# Reading a Helical Minibinder Interface, Edit by Edit

The target is the Pyridoxamine 5'-phosphate oxidase N-terminal domain-containing protein from a Cloacimonadota bacterium, and the binder is a 67-residue helical minibinder.

Target sequence: MFENIKQEIFSQFKEMQTVFFATCDNERPYVRPMLLLYVNDKFLVATGTEDAKTPQLKINPNFEFCYFIEKDSGHGYIRGTGRVEFIQDIQIRKHFIDKFSYIRHYWQEPEDPSYILLQLHVDSFEYMRPGEQTSEKVQL

Starting binder sequence: SKSEEMEGFFLLVFLAEKNGLTQSEIDEVIDIFFEENDFSGDDFDFDAFKQFVKIMQEVLKRREEQQ

The two are predicted to dock like this:
């Protein structure tokens, strides 16, 4: 039963989609749109060092994202909660530049100090199926 | 700022998703948009928004013509 809901949740993600991504600065929440990358069953985001969220995440690595889902059956969402990891591996950073044109436009070199690649380690989901009125929580 | 510019861009991608573009179509729109715009990192203005929407509409029109 729970294995089926996990498979359903993961099936909702494409390789790239807009999410609303929350961080904290000393107990104050901040939220903004970001592109959530889903590659080889891993979640990542790319951002810049000038972004206020970067120093926030260095101090408090906790995040939550909200992914809105629309189907013929109605509207739903997936909220993912967890912690970030700053990716230092040059080959991984290069792979994402090569794979995603928007990343390549902002950052051309994997060693660029302004290029921040974060892996999102999701601990739990909250999932409202499109068209339903209640959500389910899933621990990972 | 560059951060605010990127957030505006992410919202334009969100708009493309809501208009039913596929990932490959969104990648194409992004490539054309950045090719036609030389981002200095300073401004995401109304003209950039209009250019993105125009490109998106051209890609959607092409898909309709291929049906």
């Amino acid at each position: 039963m729970f294995e089926n809901i996990k498979q359903e949740i993961f099936s909702q993600f494409k390789e790239m989609q807009t999410v609303f991504f929350a961080t904290c600065d000393n107990e104050r929440p901040y939220v903004r749109p970001m592109l959530l990358l889903y590659v080889n069953d891993k979640f990542l985001v790319a951002t810049g060092t000038e972004d206020a969220k970067t120093p926030q995440l260095k101090i408090n690595p906790n995040f939550e994202f909200c992914y809105f889902i629309e189907k013929d059956s109605g509207h739903g969402y997936i909220r993912g909660t967890g912690r970030v990891e700053f990716i230092q591996d040059i080959q991984i950073r290069k792979h994402f530049i090569d794979k995603f044109s928007y990343i390549r436009h902002y950052w051309q070199e994997p060693e660029d100090p302004s290029y921040i690649l974060l892996q999102l380690h999701v601990d739990s989901f909250e999932y409202m199926r499109p068209g339903e009125q209640t959500s389910e929580k899933v621990q990972l | 700022s560059k951060s605010e510019e990127m957030e505006g861009f992410f919202l334009l991608v969100f708009l493309a998703e809501k208009n039913g573009l596929t990932q490959s179509e969104i990648d194409e729109v992004i490539d054309i948009f950045f090719e036609e715009n030389d981002f200095s990192g300073d401004d995401f203005d109304f003209d950039a928004f209009k250019q993105f929407v125009k490109i998106m509409q051209e890609v959607l029109k092409r898909r309709e013509e291929q049906q």

The target site combined strand residues (Met16, Gln17, Thr18, Phe20, Arg32, Pro33, Met34, Leu35 and Glu70), helix residues (Ser101, Tyr102, His105 and Tyr106) and nearby loop residues, including Lys14, Glu15, Asp51 and Trp107. It was therefore part greasy, part aromatic and part charged.

Binder helix 1 supplied most of the starting contacts. Its Phe10, Leu11, Val13 and Phe14 met the strands, Met6 and Phe9 met the aromatic residues, and Ser3, Glu17 and Lys18 made polar contacts. From helix 2, Asp31 and Phe34 reached the target helix.

Every structure here is a prediction, and each verdict on binding was inferred from such models, never measured. Each mutant was compared with the working design, meaning the best design so far.

## 1. p.Glu17Leu + p.Ile30Leu

This mutant, with one edit in each helix, scored below the working design, which stayed unchanged. In the working design, Glu17 hydrogen-bonded to Thr18 of the target, through both its backbone and its side chain, while Ile30 only grazed Met16, Ser101 and Tyr102. The mutant's model gave no reliable placement, so its new contacts could not be read. Leucine cannot make glutamate's side-chain hydrogen bonds, which may have contributed.

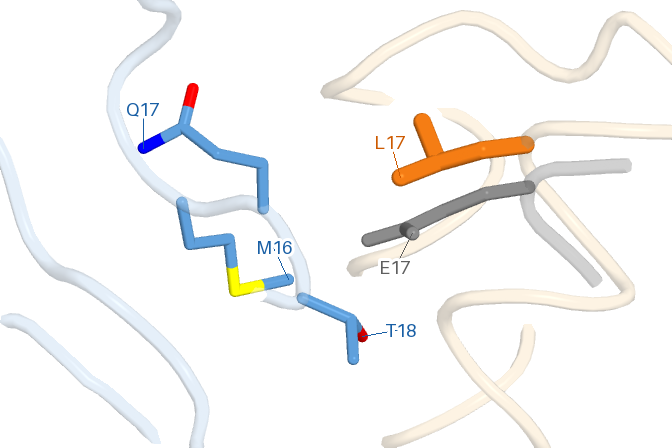
Close-up of p.Glu17Leu, with the old side chain in gray, the new one in orange and target residues Met16, Gln17 and Thr18 in blue. Only one of the repeated predictions is pictured each time, with dashes for its possible hydrogen bonds; the description keeps to bonds found in a majority of the models.

## 2. p.Phe14Asp + p.Phe34Arg

With these two edits, one per helix, the mutant scored level with the working design and was not carried forward. Phe14 had packed on Thr18 and Phe20 of the target; Asp14 kept only Thr18. Phe34 had packed on Tyr102, His105 and Tyr106; Arg34 kept His105, adding a hydrogen bond to it, but sat near the like charge of target Arg104. Binder Glu17 and Lys18 also found new hydrogen bonds, to Tyr67 and the backbone of Phe68, although Glu17 lost those to Thr18. New polar contacts may have offset the lost aromatic packing.

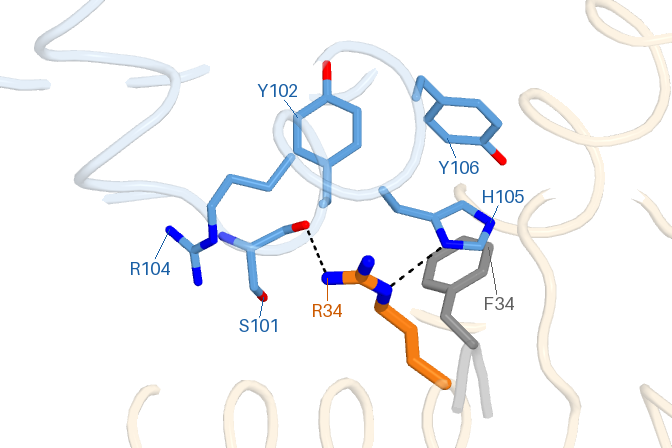
Close-up of p.Phe34Arg beside target residues Ser101, Tyr102, Arg104, His105 and Tyr106.

## 3. p.Glu7Tyr + p.Phe10Gln

This pair of helix 1 edits was disfavored by the calculation, and the working design stood. Glu7 had packed on target Arg32, with the like charge of Asp51 nearby. Phe10 had covered Pro33, Met34, Leu35 and Tyr102. No dependable pose emerged for the mutant, so the contacts cannot show which edit mattered. One plausible factor is that glutamine put a polar group where phenylalanine had met a largely greasy surface.

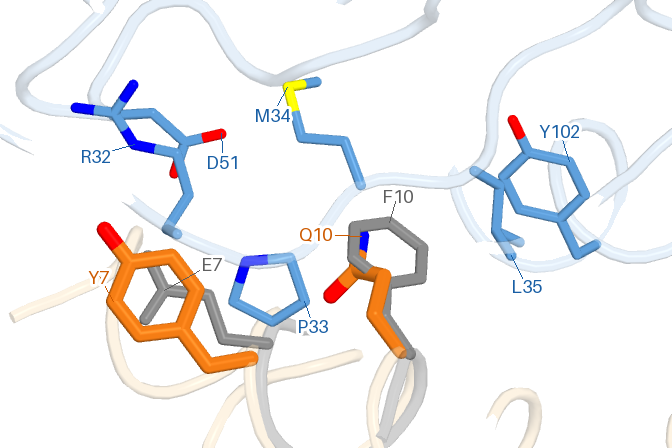
Close-up of p.Glu7Tyr and p.Phe10Gln with target residues Arg32, Pro33, Met34, Leu35, Asp51 and Tyr102.

## 4. p.Glu7Arg + p.Phe34Met

Together, these edits were predicted to weaken binding, so neither was kept. Arg7 in helix 1 gained a salt bridge with target Asp51 and packed on Arg32 and Pro33, but it also lay close to the like charges of Arg32 and Lys53. Met34 in helix 2 held on to Tyr102 and His105 but lost Tyr106. Elsewhere, Leu11 gained contact with Phe20, while Glu17 lost its hydrogen bond to the Thr18 side chain. The new salt bridge may have been offset by repulsion from the neighboring positive charges.

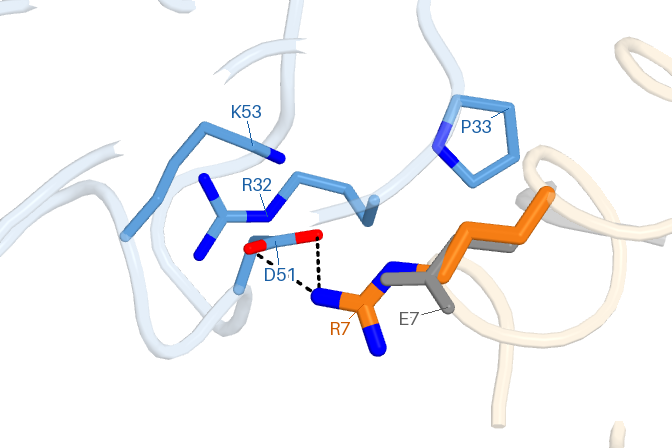
Close-up of p.Glu7Arg near target residues Arg32, Pro33, Asp51 and Lys53.

## 5. p.Ser3Asn + p.Phe39His

The edits at Ser3, early in helix 1, and Phe39, in a loop, left the predicted score about where it was. The working design did not change. Ser3 had both packed on and hydrogen-bonded to target Asp51; Asn3 kept the packing without the hydrogen bond. Phe39 had made only marginal contact with His105, and His39 made no steady contact at all. The contacts show a small loss but do not explain why the score held.

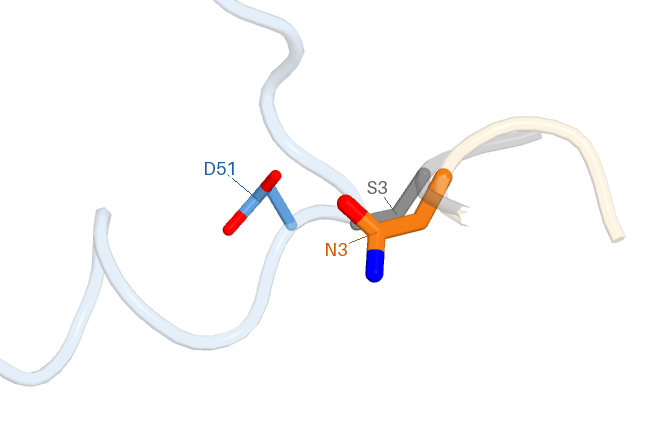
Close-up of p.Ser3Asn beside target residue Asp51.

## 6. p.Leu11Tyr + p.Ile30Tyr

The double mutant underperformed the working design in silico and was set aside. On helix 1, Leu11 had packed on target Pro33, whereas Tyr11 kept no steady contact. On helix 2, Ile30 had only brushed the target, and Tyr30 now packed on Tyr102. At the same time, Phe34 lost its own contact with Tyr102. The gain at position 30 may simply have displaced a contact already present, on top of the loss at position 11.

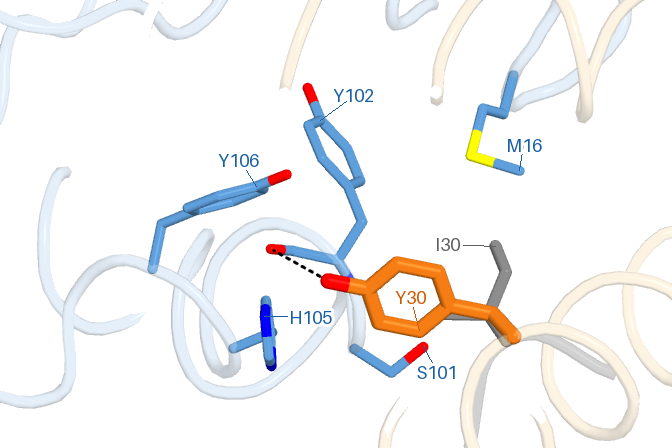
Close-up of p.Ile30Tyr with target residues Met16, Ser101, Tyr102, His105 and Tyr106.

## 7. p.Glu7Leu + p.Phe9Ala

This helix 1 pair scored far below the working design, which was retained. Glu7 had packed on target Arg32, and Phe9 on Tyr102. The model offered no trustworthy pose for the mutant, so neither replacement's contacts could be assessed. Alanine is much smaller than phenylalanine, and the lost greasy surface may have hurt, but the edits were not separated.

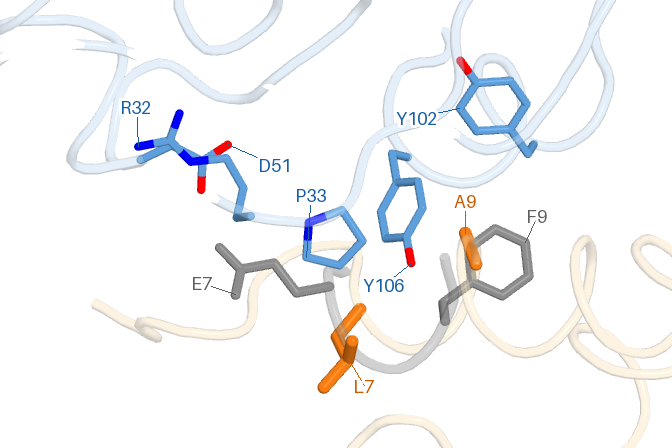
Close-up of p.Glu7Leu and p.Phe9Ala with target residues Arg32, Pro33, Asp51, Tyr102 and Tyr106.

## 8. p.Ile30Phe + p.Phe34Leu

These two helix 2 edits were expected to reduce affinity, and the working design carried on. Phe30 packed on target Tyr102, which Ile30 had scarcely met. Leu34, however, kept only His105 of the three residues Phe34 had covered, losing Tyr102 and Tyr106. Glu17 also lost its hydrogen bond to the Thr18 side chain. Moving an aromatic ring from position 34 to position 30 apparently did not make up for the packing lost at 34.

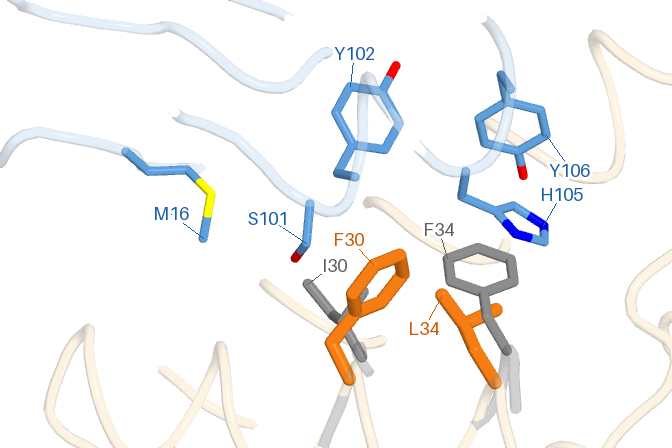
Close-up of p.Ile30Phe and p.Phe34Leu around target residues Met16, Ser101, Tyr102, His105 and Tyr106.

## 9. p.Ser3His + p.Phe34Thr

By calculation, this mutant fell below the working design and was dropped. His3 still packed on target Asp51 but lacked serine's hydrogen bond. Thr34 touched His105 alone, where Phe34 had also reached Tyr102 and Tyr106. Threonine's small, partly polar side chain offers less surface for aromatic partners, a likely contributor, though the histidine edit cannot be excluded.

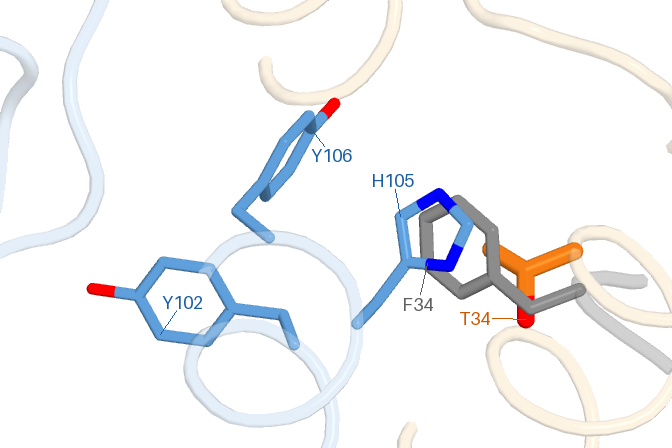
Close-up of p.Phe34Thr beside target residues Tyr102, His105 and Tyr106.

## 10. p.Lys2Arg + p.Phe10Ala

This helix 1 pair outperformed the working design in silico, and both edits were carried forward. Arg2 packed on target Tyr106, which Lys2 had hardly touched. Ala10 gave up Tyr102 but kept Pro33, Met34 and Leu35, and its backbone gained a hydrogen bond to Thr18. Phe9 also gained Leu35 and Phe14 gained Phe68, while Glu17 lost its bond to the Thr18 side chain. Alanine's small size may have allowed a closer approach here while staying nonpolar, unlike glutamine. The two edits' shares of the gain remain unknown.

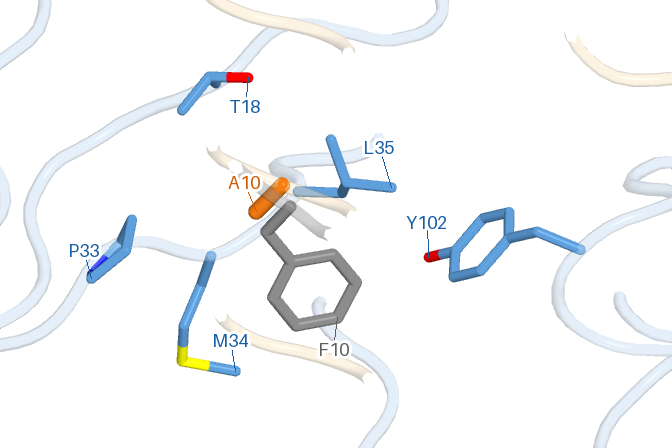
Close-up of p.Phe10Ala with target residues Thr18, Pro33, Met34, Leu35 and Tyr102.

## 11. p.Gln23Asn

This single edit in helix 2 made no clear difference to the predicted score, so Gln23 stayed. Gln23 had packed on target Lys14 and hydrogen-bonded to Glu15. Asn23 kept the Lys14 packing and bonded instead to the backbone of Glu15 and Met16. Phe14 lost its contact with Phe68. Both side chains are polar amides, so one set of hydrogen bonds may have replaced another at little net cost.

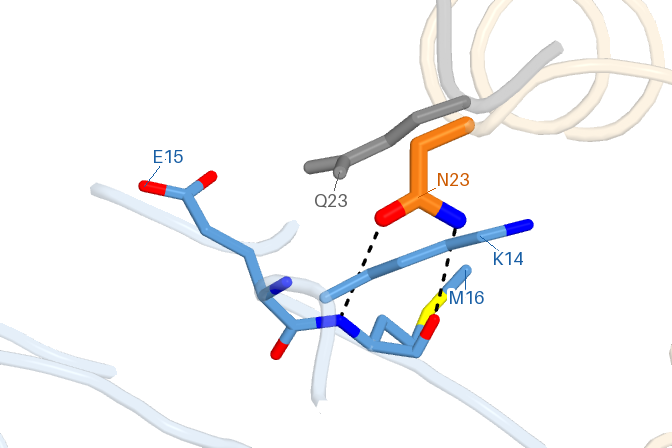
Close-up of p.Gln23Asn near target residues Lys14, Glu15 and Met16.

## 12. p.Glu5Ala + p.Phe9Leu

The calculation put this helix 1 double mutant on a par with the working design, and neither edit was adopted. Glu5 had packed on target Tyr106, which Ala5 barely reached. Leu9 kept the same partners as Phe9, namely Leu35 and Tyr102. Leucine preserved a greasy contact, but the pair alone cannot show whether one edit masked an effect of the other.

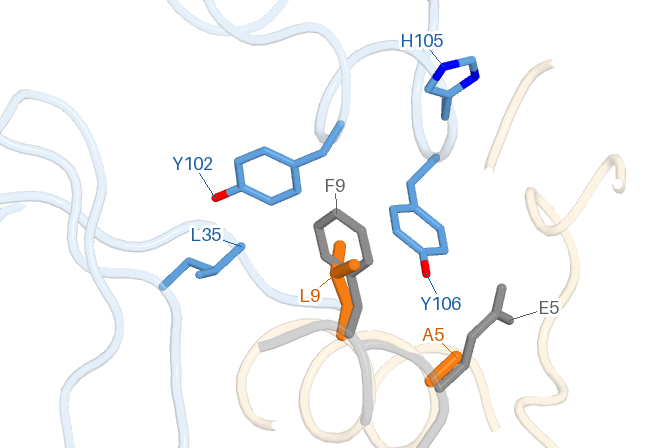
Close-up of p.Glu5Ala and p.Phe9Leu with target residues Leu35, Tyr102, His105 and Tyr106.

## 13. p.Glu17Tyr

Tyrosine at position 17, in helix 1, scored much the same as glutamate, and the working design was left alone. Glu17 had packed on target Gln17 and hydrogen-bonded to the backbone of Thr18. Tyr17 kept Gln17, added Lys14 and bonded to the backbone of Met16 instead. Phe14 lost its contact with Phe20. Tyrosine can still form a side-chain hydrogen bond, which may explain why little changed overall.

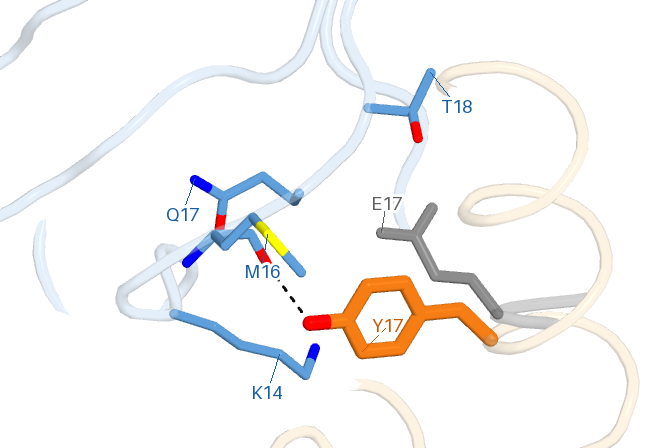
Close-up of p.Glu17Tyr beside target residues Lys14, Met16, Gln17 and Thr18.

## 14. p.Phe9Leu

Made alone, this helix 1 edit was predicted to strengthen binding and became part of the working design. Leu9 packed on target Leu35 and Tyr102, just as Phe9 had. The only listed change elsewhere was a loss, of Phe34's contact with Tyr102. The contacts therefore do not explain the gain. They do show that leucine was large and greasy enough to keep both partners.

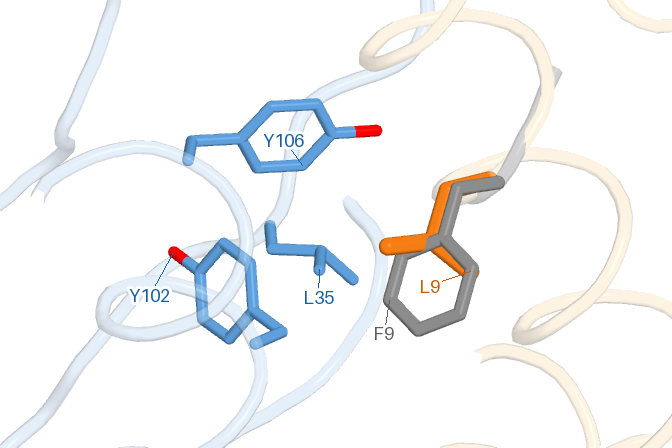
Close-up of p.Phe9Leu with target residues Leu35, Tyr102 and Tyr106.

## 15. p.Phe14Tyr + p.Asp31Glu

This pair, one edit per helix, scored about even with the working design, which was kept. Tyr14 retained the backbone hydrogen bond to target Thr18 and the packing there, but lost Phe20. Glu31 lost Asp31's hydrogen bond to Ser101 and only grazed Ser101 and Arg104. Phe34 regained Tyr102, which may have balanced part of these losses.

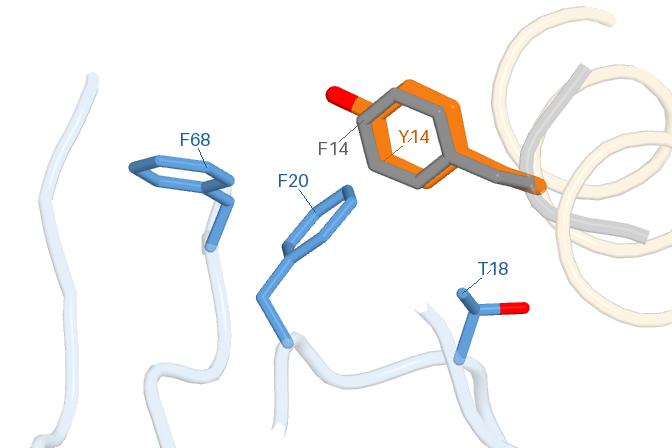
Close-up of p.Phe14Tyr near target residues Thr18, Phe20 and Phe68.

## 16. p.Gln23Asn + p.Asp27Thr

These helix 2 edits scored above the working design, and both were taken up. In this model of the working design, Gln23 had made only light contact with target Lys14 and Met16. Asn23 packed on Met16 and hydrogen-bonded to the backbone of Glu15 and Met16. Thr27, like Asp27, remained peripheral, grazing Met16 and now Ser101. The new hydrogen bonds are a plausible source of the gain. Still, p.Gln23Asn alone had made no clear difference in an earlier background, so the credit stays shared.

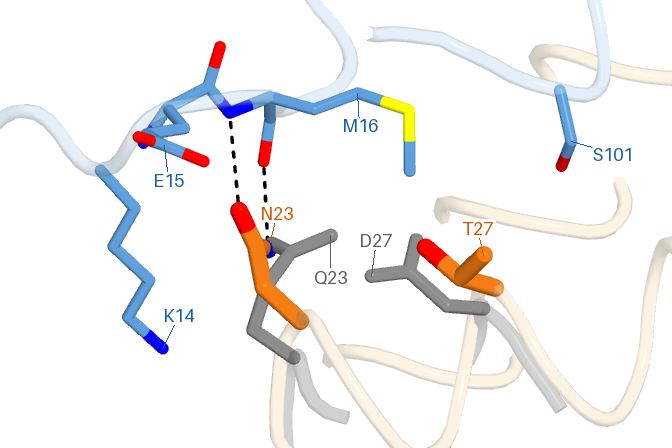
Close-up of p.Gln23Asn and p.Asp27Thr with target residues Lys14, Glu15, Met16 and Ser101.

## 17. p.Asn23His

Replacing the new Asn23 with histidine was disfavored by the calculation, so asparagine remained. His23 packed on target Lys14, Glu15 and Met16 but lost both hydrogen bonds to the backbone of Glu15 and Met16. Arg2 gained a salt bridge with Glu50, while Phe34 lost Tyr106. Broader packing at position 23 apparently did not repay the lost hydrogen bonds.

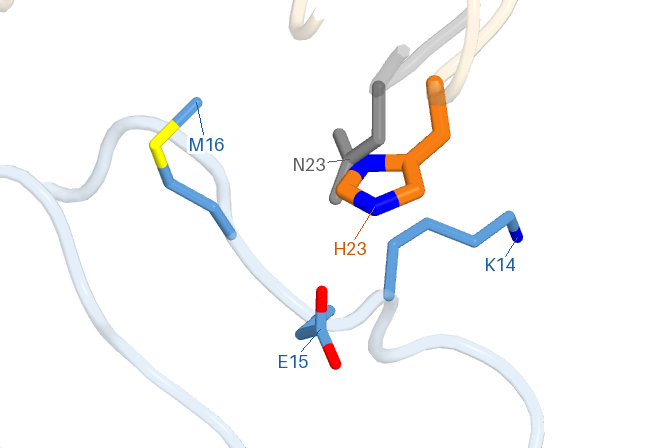
Close-up of p.Asn23His beside target residues Lys14, Glu15 and Met16.

## 18. p.Ser3Thr + p.Glu5Ala

This helix 1 pair was expected to reduce affinity, and the working design held its place. Thr3 still packed on target Asp51 but no longer hydrogen-bonded to it. Ala5 barely met Tyr106, losing both the packing and the hydrogen bond that Glu5 had made. Asn23 also lost its bond to the Glu15 backbone. The combined loss of polar contacts probably contributed, though the edits were not tested apart.

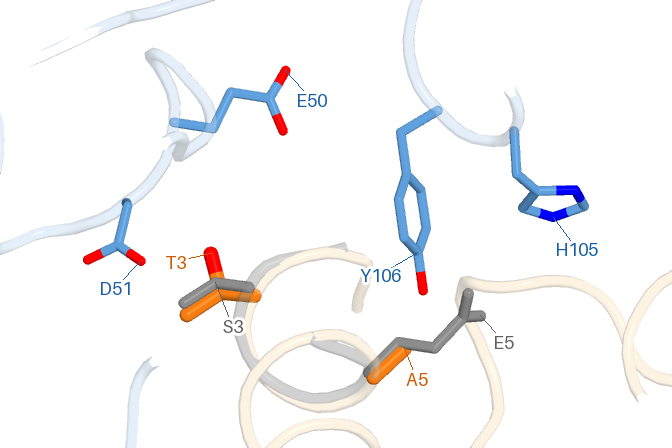
Close-up of p.Ser3Thr and p.Glu5Ala with target residues Glu50, Asp51, His105 and Tyr106.

## 19. p.Phe34Glu

This single helix 2 edit underperformed in silico, and Phe34 was kept. Phe34 had packed on target His105 and Tyr106. Glu34 packed on Tyr102 and His105 but lost Tyr106. Phe39 gained His105, while Glu5 lost its hydrogen bond to Tyr106. Glutamate lacks an aromatic face and, unlike the earlier arginine, made no hydrogen bond to His105 to compensate.

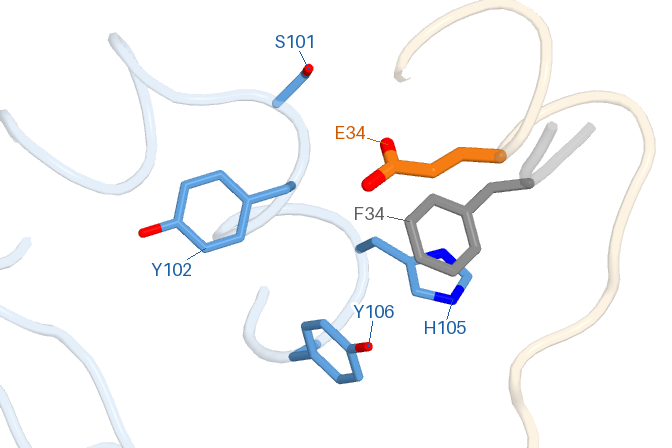
Close-up of p.Phe34Glu with target residues Ser101, Tyr102, His105 and Tyr106.

## The final design

The best design overall was the working design from mutant 16. It carried p.Lys2Arg + p.Phe9Leu + p.Phe10Ala + p.Gln23Asn + p.Asp27Thr, and was predicted to be far better than the start, with a confidently modelled interface.

Final binder sequence: SRSEEMEGLALLVFLAEKNGLTNSEITEVIDIFFEENDFSGDDFDFDAFKQFVKIMQEVLKRREEQQ

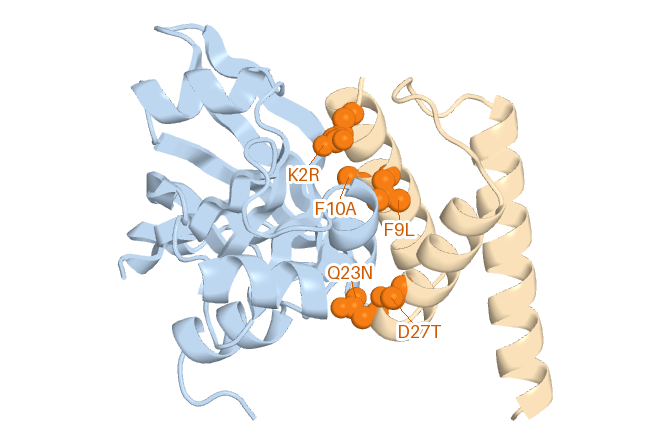
The whole final complex, with the target in pale blue, the binder in pale orange and the side chains that differ from the start as orange spheres.

## What this target wants from a binder

The predictions favor a greasy helix 1 against the target strands. Position 9 suits leucine, the clearest single-edit gain; alanine there came with a large drop, but alongside an edit at Glu7. Position 10 appears to suit small, nonpolar alanine over glutamine, although both were tested in pairs. Leu11, Val13 and Phe14 complete this surface. Tyrosine at 11 came with a loss, whereas edits at 14 made little difference in their pairs.

At the target's aromatic helix, Phe34 is the side chain to keep. Glutamate scored worse on its own, and methionine, leucine and threonine did so in pairs; arginine broke even beside another edit. Larger side chains at position 30 did not help in the pairs tried.

Polar positions need matched partners. Asparagine at 23 can bond to the backbone of Glu15 and Met16, and histidine there is best avoided. Position 17 tolerates glutamate or tyrosine, both able to hydrogen-bond. Ser3 and Glu5 make useful-looking bonds to Asp51 and Tyr106, but their individual worth is unsettled. Glu7 is worth keeping for now, since every mutant that replaced it scored worse, always with a second edit. Finally, Arg2 against Tyr106 and Thr27 near Met16 belong to the best design, but neither was tested alone.